# Mutations in a nanobody designed against an ESAT-6-like protein

The target is an ESAT-6-like protein from Oscillospiraceae.

Target sequence: MAQYSVTFQQIKSAMDTLNQLAGDFKNAVNNLESTEGQLCSMWEGEAKDTFDKAFKQDKVQMDNFYNAIIAYVHALEQILTKYQTTEAANTEIASTRNYQ

Starting nanobody (VHH), numbered sequentially along the chain: QVQLVETGGGLVQAGGSLRLSCATSGFTVSKATAGWYRQAPGKERELVASIIRQGNTLYADSVKGRFTISRDNAKNTISLEMNSLKPDDTAVYYCNIYSSDRPVYENWGQGTQVTVSS

Predicted complex (target, then binder):
Amino acid sequence: MAQYSVTFQQIKSAMDTLNQLAGDFKNAVNNLESTEGQLCSMWEGEAKDTFDKAFKQDKVQMDNFYNAIIAYVHALEQILTKYQTTEAANTEIASTRNYQ
Amino acid sequence: QVQLVETGGGLVQAGGSLRLSCATSGFTVSKATAGWYRQAPGKERELVASIIRQGNTLYADSVKGRFTISRDNAKNTISLEMNSLKPDDTAVYYCNIYSSDRPVYENWGQGTQVTVSS
Repeated sequence: MAQYSVTFQQIKSAMDTLNQLAGDFKNAVNNLESTEGQLCSMWEGEAKDTFDKAFKQDKVQMDNFYNAIIAYVHALEQILTKYQTTEAANTEIASTRNYQ
Repeated sequence: QVQLVETGGGLVQAGGSLRLSCATSGFTVSKATAGWYRQAPGKERELVASIIRQGNTLYADSVKGRFTISRDNAKNTISLEMNSLKPDDTAVYYCNIYSSDRPVYENWGQGTQVTVSS
């Protein structure tokens, strides 16, 4: 009984932390992109163009990682919701499970 | 009791646009994770767009850049703006809501049919 409440609270706390870290990561990526833009405004030539191209490719990977974090948060919220609704259904006398 | 009603589907030419709406009652969408799903005949239901409670969004690769999910807290609705529609987007579209803050029974609505003609 207390074991169930602690597990749910631990998963929810982890999800809330993941939400916060996702926001922090997005902000850091935005700041990095802004700083890269400022840096590239300071010089001209092929070296600058090569650097900028490589950065934009790396930005794609940063965006992919951010999207993976958001997918995890979505999945965790589904899991926690189903855990709650399963417990509510078990408290009610729900006959559907008895007819398998 | 949480209820979900999908509207806005219809028949549209390829390249066209539609805006789907998910009206919710018995629940506040501002603190929920919501998703739009679609199911074509003979296929499994798949997630096409998600908005988490912080407001961040996620899209399936097949719709990225063409679909936009949004949340209107004042109207208590979740919307899917669909642009540059393709015949492969033809499906019944469903919304659903998830929240870890309180019990919310998973409840699939009737969905809304989107048909994209070539």

All structures and binding outcomes described here are computational predictions, not measurements.

## Thr33Ser

The first design, with Thr33Ser in CDR1, ranks worse than the starting nanobody, which remains the current lead. Thr33 rests against target His74 and Glu77 and hydrogen-bonds to the glutamate. Serine keeps the hydroxyl, yet the variant has no reliable binding pose. Threonine's methyl group may supply packing or keep the hydroxyl aimed at its partner.

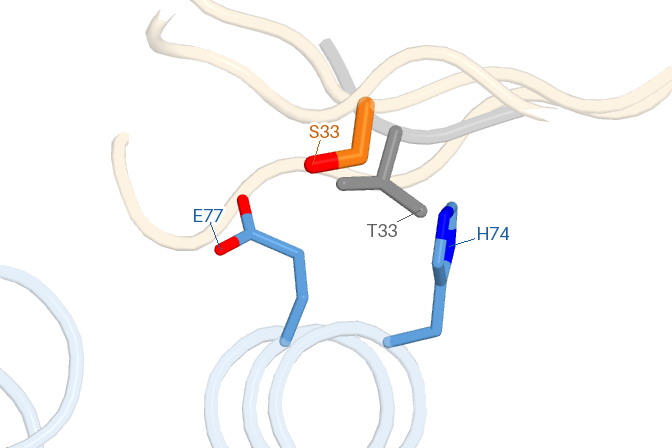
Thr33Ser beside target His74 and Glu77, with the old side chain in gray, the new one in orange and target residues in blue. Throughout, dashed lines are the polar contacts of just the one model drawn; the discussion ignores those that don't recur across predictions.

## Asn56Phe

Asn56Phe in CDR2 is expected to reduce affinity. The asparagine lies against target Tyr66 and Ile70 and hydrogen-bonds to the tyrosine, whereas the mutant cannot be placed with confidence. Although these neighbours offer nonpolar surface, the position seems to suit a compact polar group better than a ring.

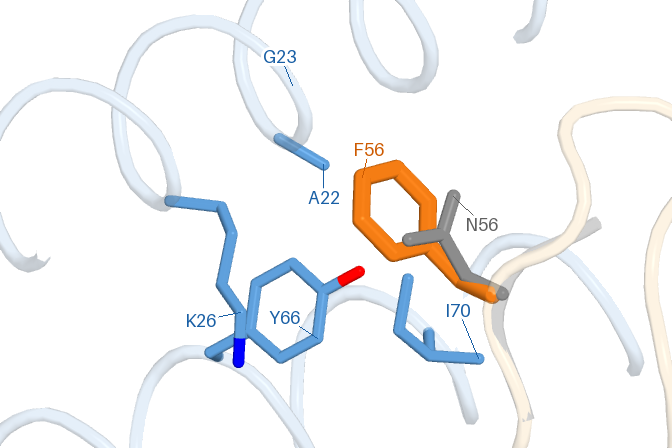
Asn56Phe, overlaid on the earlier design's pose, near target Ala22, Tyr66 and Ile70.

## Ser50Gln

With Ser50Gln in CDR2, predicted affinity falls sharply. Ser50 sits against target His74 and hydrogen-bonds to it. No dependable pose emerges for the mutant, but glutamine is probably too long to reproduce such a short-range contact.

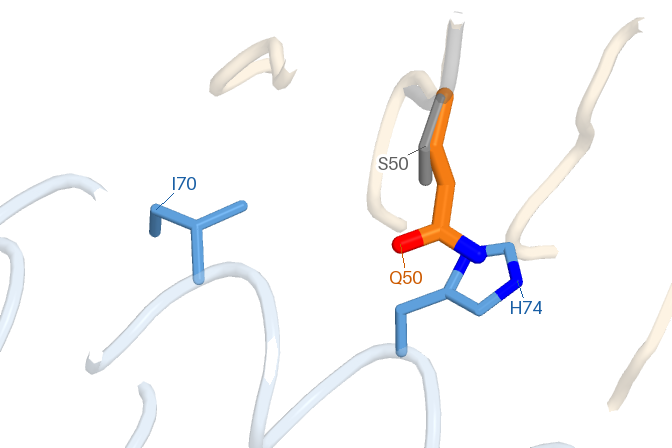
Ser50Gln, superimposed on the earlier design's pose, with target Ile70 and His74.

## Val104Gly

Val104Gly in CDR3 comes out ahead in the prediction and becomes the current lead. Valine only grazes target Thr81 and Thr85, while glycine forms a backbone hydrogen bond to Thr85. Removing the branched side chain plausibly frees the loop to turn its main chain toward the target helix. The gain comes despite a lost contact between binder Tyr98 and target Thr81.

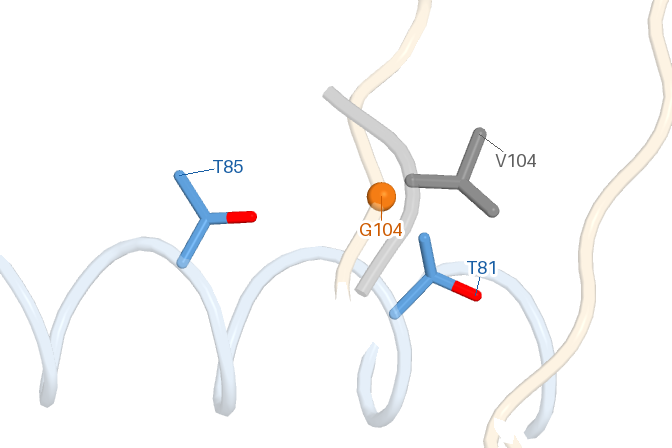
Val104Gly beside target Thr81 and Thr85.

## Ser100Ile

The Ser100Ile design is far inferior to the current lead by the score. This CDR3 serine hydrogen-bonds to target Lys12 and Glu77, also bonds to Glu77 through its backbone, and touches target Leu80. Isoleucine removes the hydroxyl and would put nonpolar bulk beside charged groups, which may explain why the variant has no convincing pose.

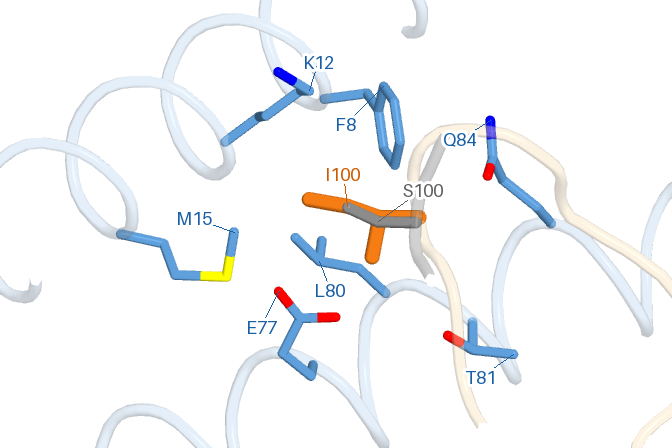
Ser100Ile among target residues including Lys12, Glu77 and Leu80.

## Gln54Lys

Gln54Lys in CDR2 ranks far worse than the current lead. Glutamine leans on target Asn19, and with lysine the arrangement of the complex becomes uncertain. An extra positive charge next to binder Arg53 may be unfavorable, but the original contact alone does not explain so large a loss.

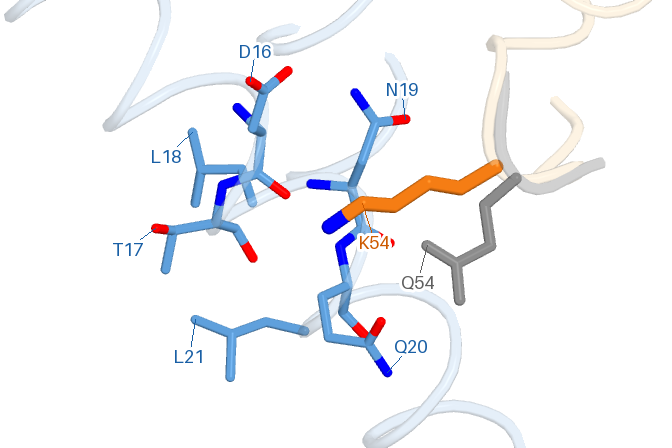
Gln54Lys, overlaid on the earlier design's pose, along target Asp16 to Leu21.

## Thr57Phe

Predicted affinity falls steeply with Thr57Phe in CDR2. Threonine makes only glancing contact with target Tyr66 and Ile70, yet the mutant yields no trustworthy pose. With so little direct contact to lose, a possible cause is that the large ring disturbs the shape or approach of CDR2.

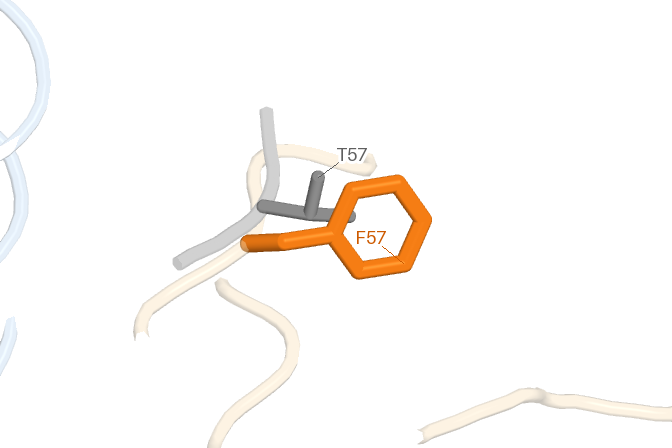
Thr57Phe, with no target residue close enough to be drawn.

## Ile52Leu

Ile52Leu, also in CDR2, comes out far behind in the prediction. Isoleucine fits against target Ile70 and Val73, while the leucine variant cannot be positioned reliably. The two side chains match in size and are both nonpolar, so the penalty probably reflects shape: isoleucine branches at the β-carbon, leucine one carbon farther out.

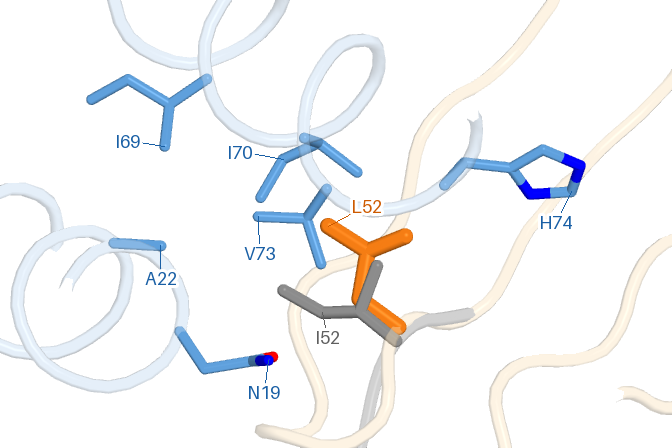
Ile52Leu, laid over the earlier design's pose, near target Asn19, Ile70 and Val73.

## Leu58Ile

Leu58Ile in CDR2 is expected to reduce affinity greatly. Leucine covers target Asn67, Ile70 and Ala71, neighbours on one helical face. The mutant's pose is unresolved, but moving the branch next to the backbone may make this patch harder to cover.

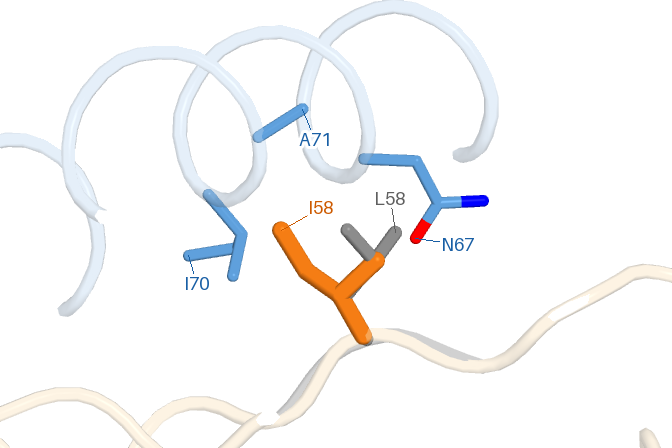
Leu58Ile, superimposed on the earlier design's pose, with target Asn67, Ile70 and Ala71.

## Ile52Thr

Predicted affinity rises with Ile52Thr, making Ile52Thr/Val104Gly the current lead. Threonine keeps isoleucine's contact with target Val73, gives up Ile70, and now touches and hydrogen-bonds to Asn19. Nearby, binder Gln54 gains a hydrogen bond to the backbone of target Asp16, and binder Asn56 bonds to both the side chain and backbone of target Asn19. Threonine preserves the β-branch that leucine lacks, and its smaller, polar side chain appears to let CDR2 settle into this network.

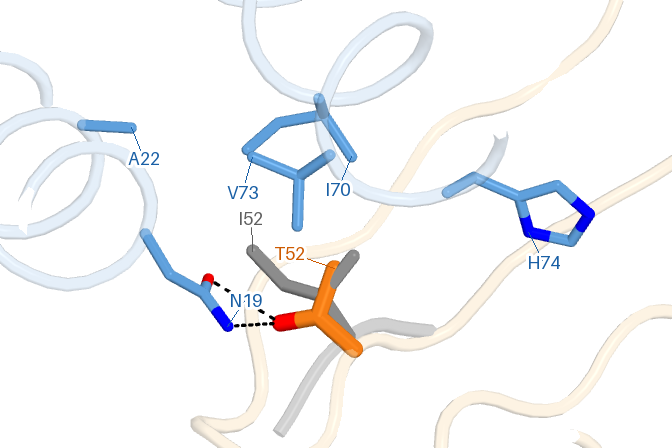
Ile52Thr with target residues including Asn19, Ile70 and Val73.

## Leu58Tyr

The Leu58Tyr design is superior by the score, and the mutation joins the current lead. Tyrosine meets the same target residues as leucine: Asn67, Ile70 and Ala71. New hydrogen bonds appear elsewhere, from the backbone of binder Tyr59 to target Asn67 and from binder Glu106 to target Gln78. The broad ring may seat the nanobody better against the helix; no bond is seen for its hydroxyl.

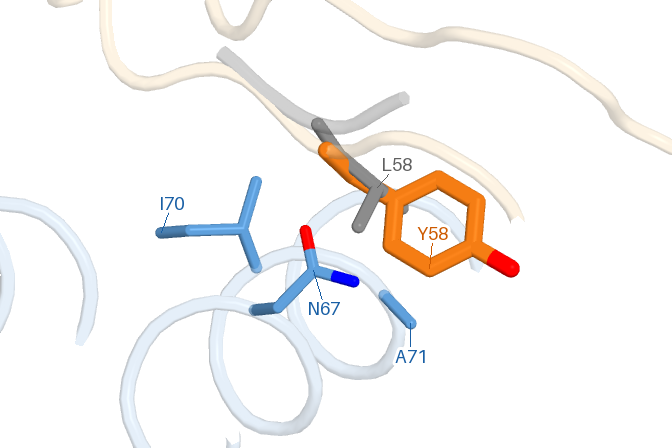
Leu58Tyr beside target Asn67, Ile70 and Ala71.

## Tyr105Phe

Tyr105Phe in CDR3 leaves predicted affinity about unchanged and is not carried forward. Tyrosine lies against target Thr85, which phenylalanine only brushes. Neither the hydroxyl nor the closeness of this contact seems to contribute much.

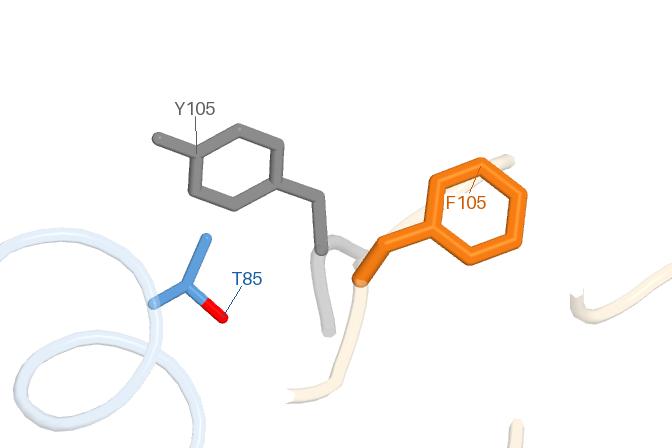
Tyr105Phe next to target Thr85.

## Tyr58Ile

With Tyr58Ile, the design ranks far worse than the current lead. Isoleucine still reaches target Asn67, Ile70 and Ala71, but the hydrogen bonds that accompanied tyrosine, from binder Tyr59 and Glu106, disappear. Binder Pro103 also loses contact with target Gln84. Isoleucine has now fared poorly against both leucine and tyrosine, suggesting that a β-branch is ill suited here even when it touches the same residues.

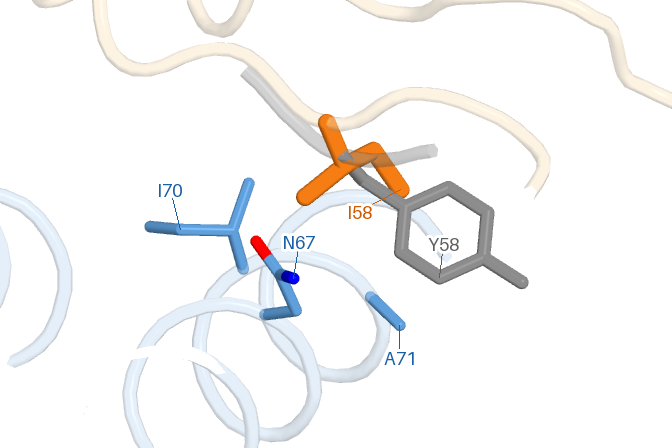
Tyr58Ile with target Asn67, Ile70 and Ala71.

## Arg102Ser

Arg102Ser in CDR3 comes out roughly level, so the current lead stands. Arginine scarcely reaches target Gln84, whereas serine hydrogen-bonds to it through the backbone. Meanwhile, the bond from binder Glu106 to target Gln78 is lost. These changes may cancel, or both may be minor.

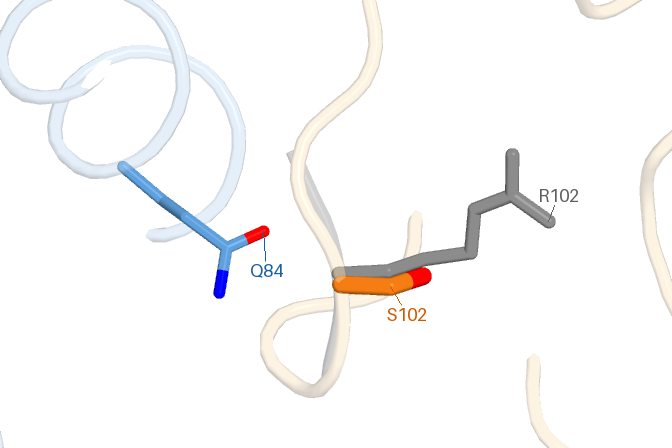
Arg102Ser next to target Gln84.

## Thr57Val

The Thr57Val design ranks about the same as the current lead and is not adopted. Thr57 by now hydrogen-bonds through its backbone to target Tyr66, and valine does likewise. The contacts of binder Pro103 with target Gln84 and binder Glu106 with target Gln78 lapse at little apparent cost. Together with Thr57Phe, tried on an earlier lead, this suggests that compact shape matters more here than the hydroxyl.

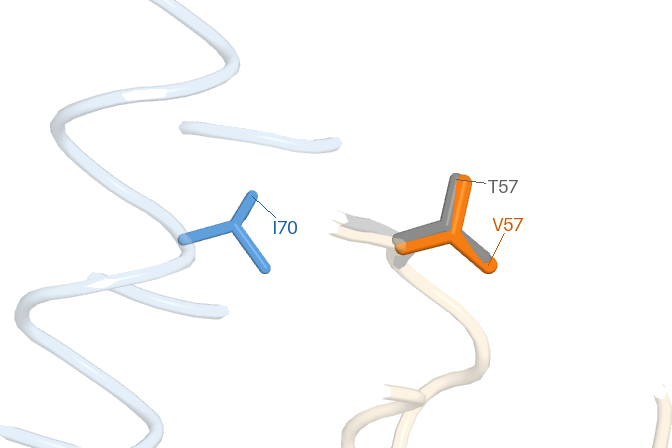
Thr57Val near target Ile70.

## Arg53Lys

Arg53Lys in CDR2 makes little difference to predicted affinity, and arginine is retained. Both side chains form a salt bridge with target Glu77 while lying near the like charge of target Lys12. Lysine adds a salt bridge to target Asp16, but binder Ser100 loses its hydrogen bond to Lys12, possibly offsetting the gain.

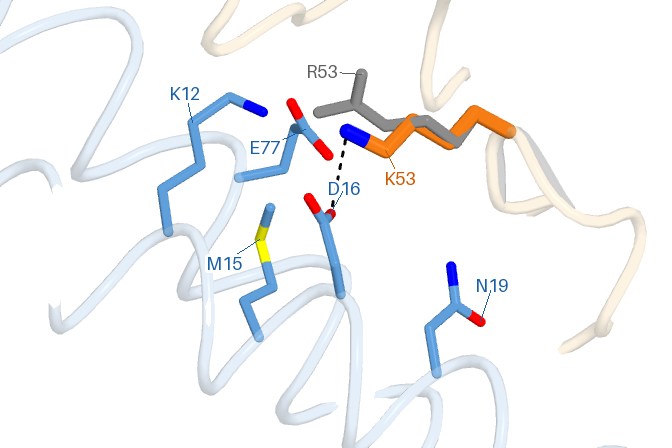
Arg53Lys among target residues including Lys12, Asp16 and Glu77.

## Ser100Lys

Ser100Lys comes out far behind the current lead in the prediction. Serine's hydrogen bonds to target Lys12 and Glu77 and its contact with Leu80 give way to marginal contacts with Lys12 and Gln84. Binder Thr33 also loses its hydrogen bond to target Glu77, and binder Ser99 its backbone bond to target Thr81, although binder Tyr98 regains contact with Thr81. Since isoleucine and lysine both do badly, the site probably requires a small hydrogen-bonding residue.

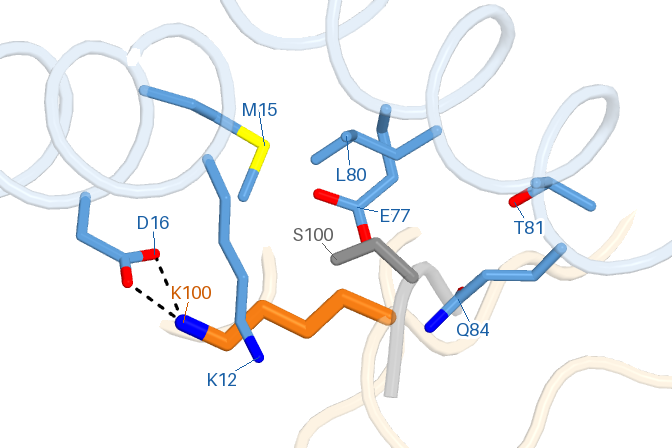
Ser100Lys with target residues including Lys12, Glu77, Leu80 and Gln84.

## The final design and what the predictions favor

The best design overall is Ile52Thr/Leu58Tyr/Val104Gly. It ranks far better than the starting nanobody, and its interface is predicted with moderate confidence.

Final sequence: QVQLVETGGGLVQAGGSLRLSCATSGFTVSKATAGWYRQAPGKERELVASITRQGNTYYADSVKGRFTISRDNAKNTISLEMNSLKPDDTAVYYCNIYSSDRPGYENWGQGTQVTVSS

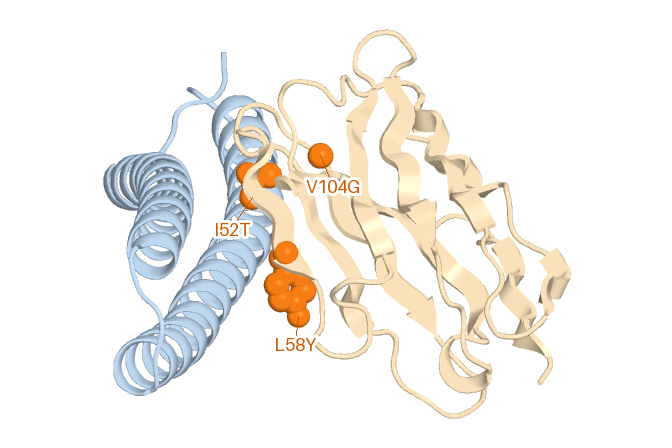
The final complex, with the target in pale blue, the binder in pale orange and Ile52Thr/Leu58Tyr/Val104Gly marked by orange spheres.

Around target Lys12, His74 and Glu77, the predictions favor small hydroxyl-bearing side chains: binder Thr33, Ser50 and Ser100. Every replacement tried at these positions lowers predicted affinity, most severely when it adds bulk. Binder Tyr37 and Tyr98 hydrogen-bond to target Gln78, and binder Asp101 forms a salt bridge with target Lys12, though their importance is untested.

In CDR2, the predictions favor polar groups facing target Asn19, supplied by the small, β-branched Thr52 and the neutral amides Gln54 and Asn56. They also prefer tyrosine at binder position 58, over the patch formed by target Asn67, Ile70 and Ala71. In CDR3, glycine is preferred to valine at 104, where its backbone bonds to target Thr85.

The binder has some latitude elsewhere, accepting arginine or lysine at 53, threonine or valine at 57, arginine or serine at 102, and tyrosine or phenylalanine at 105. The predictions argue against enlarging Ser50 or Ser100, trimming Thr33 to serine, and placing lysine at 54 or phenylalanine at 56 or 57. They also disfavor leucine at 52 and isoleucine at 58, where this helical surface appears sensitive even to the position of a side chain's branch.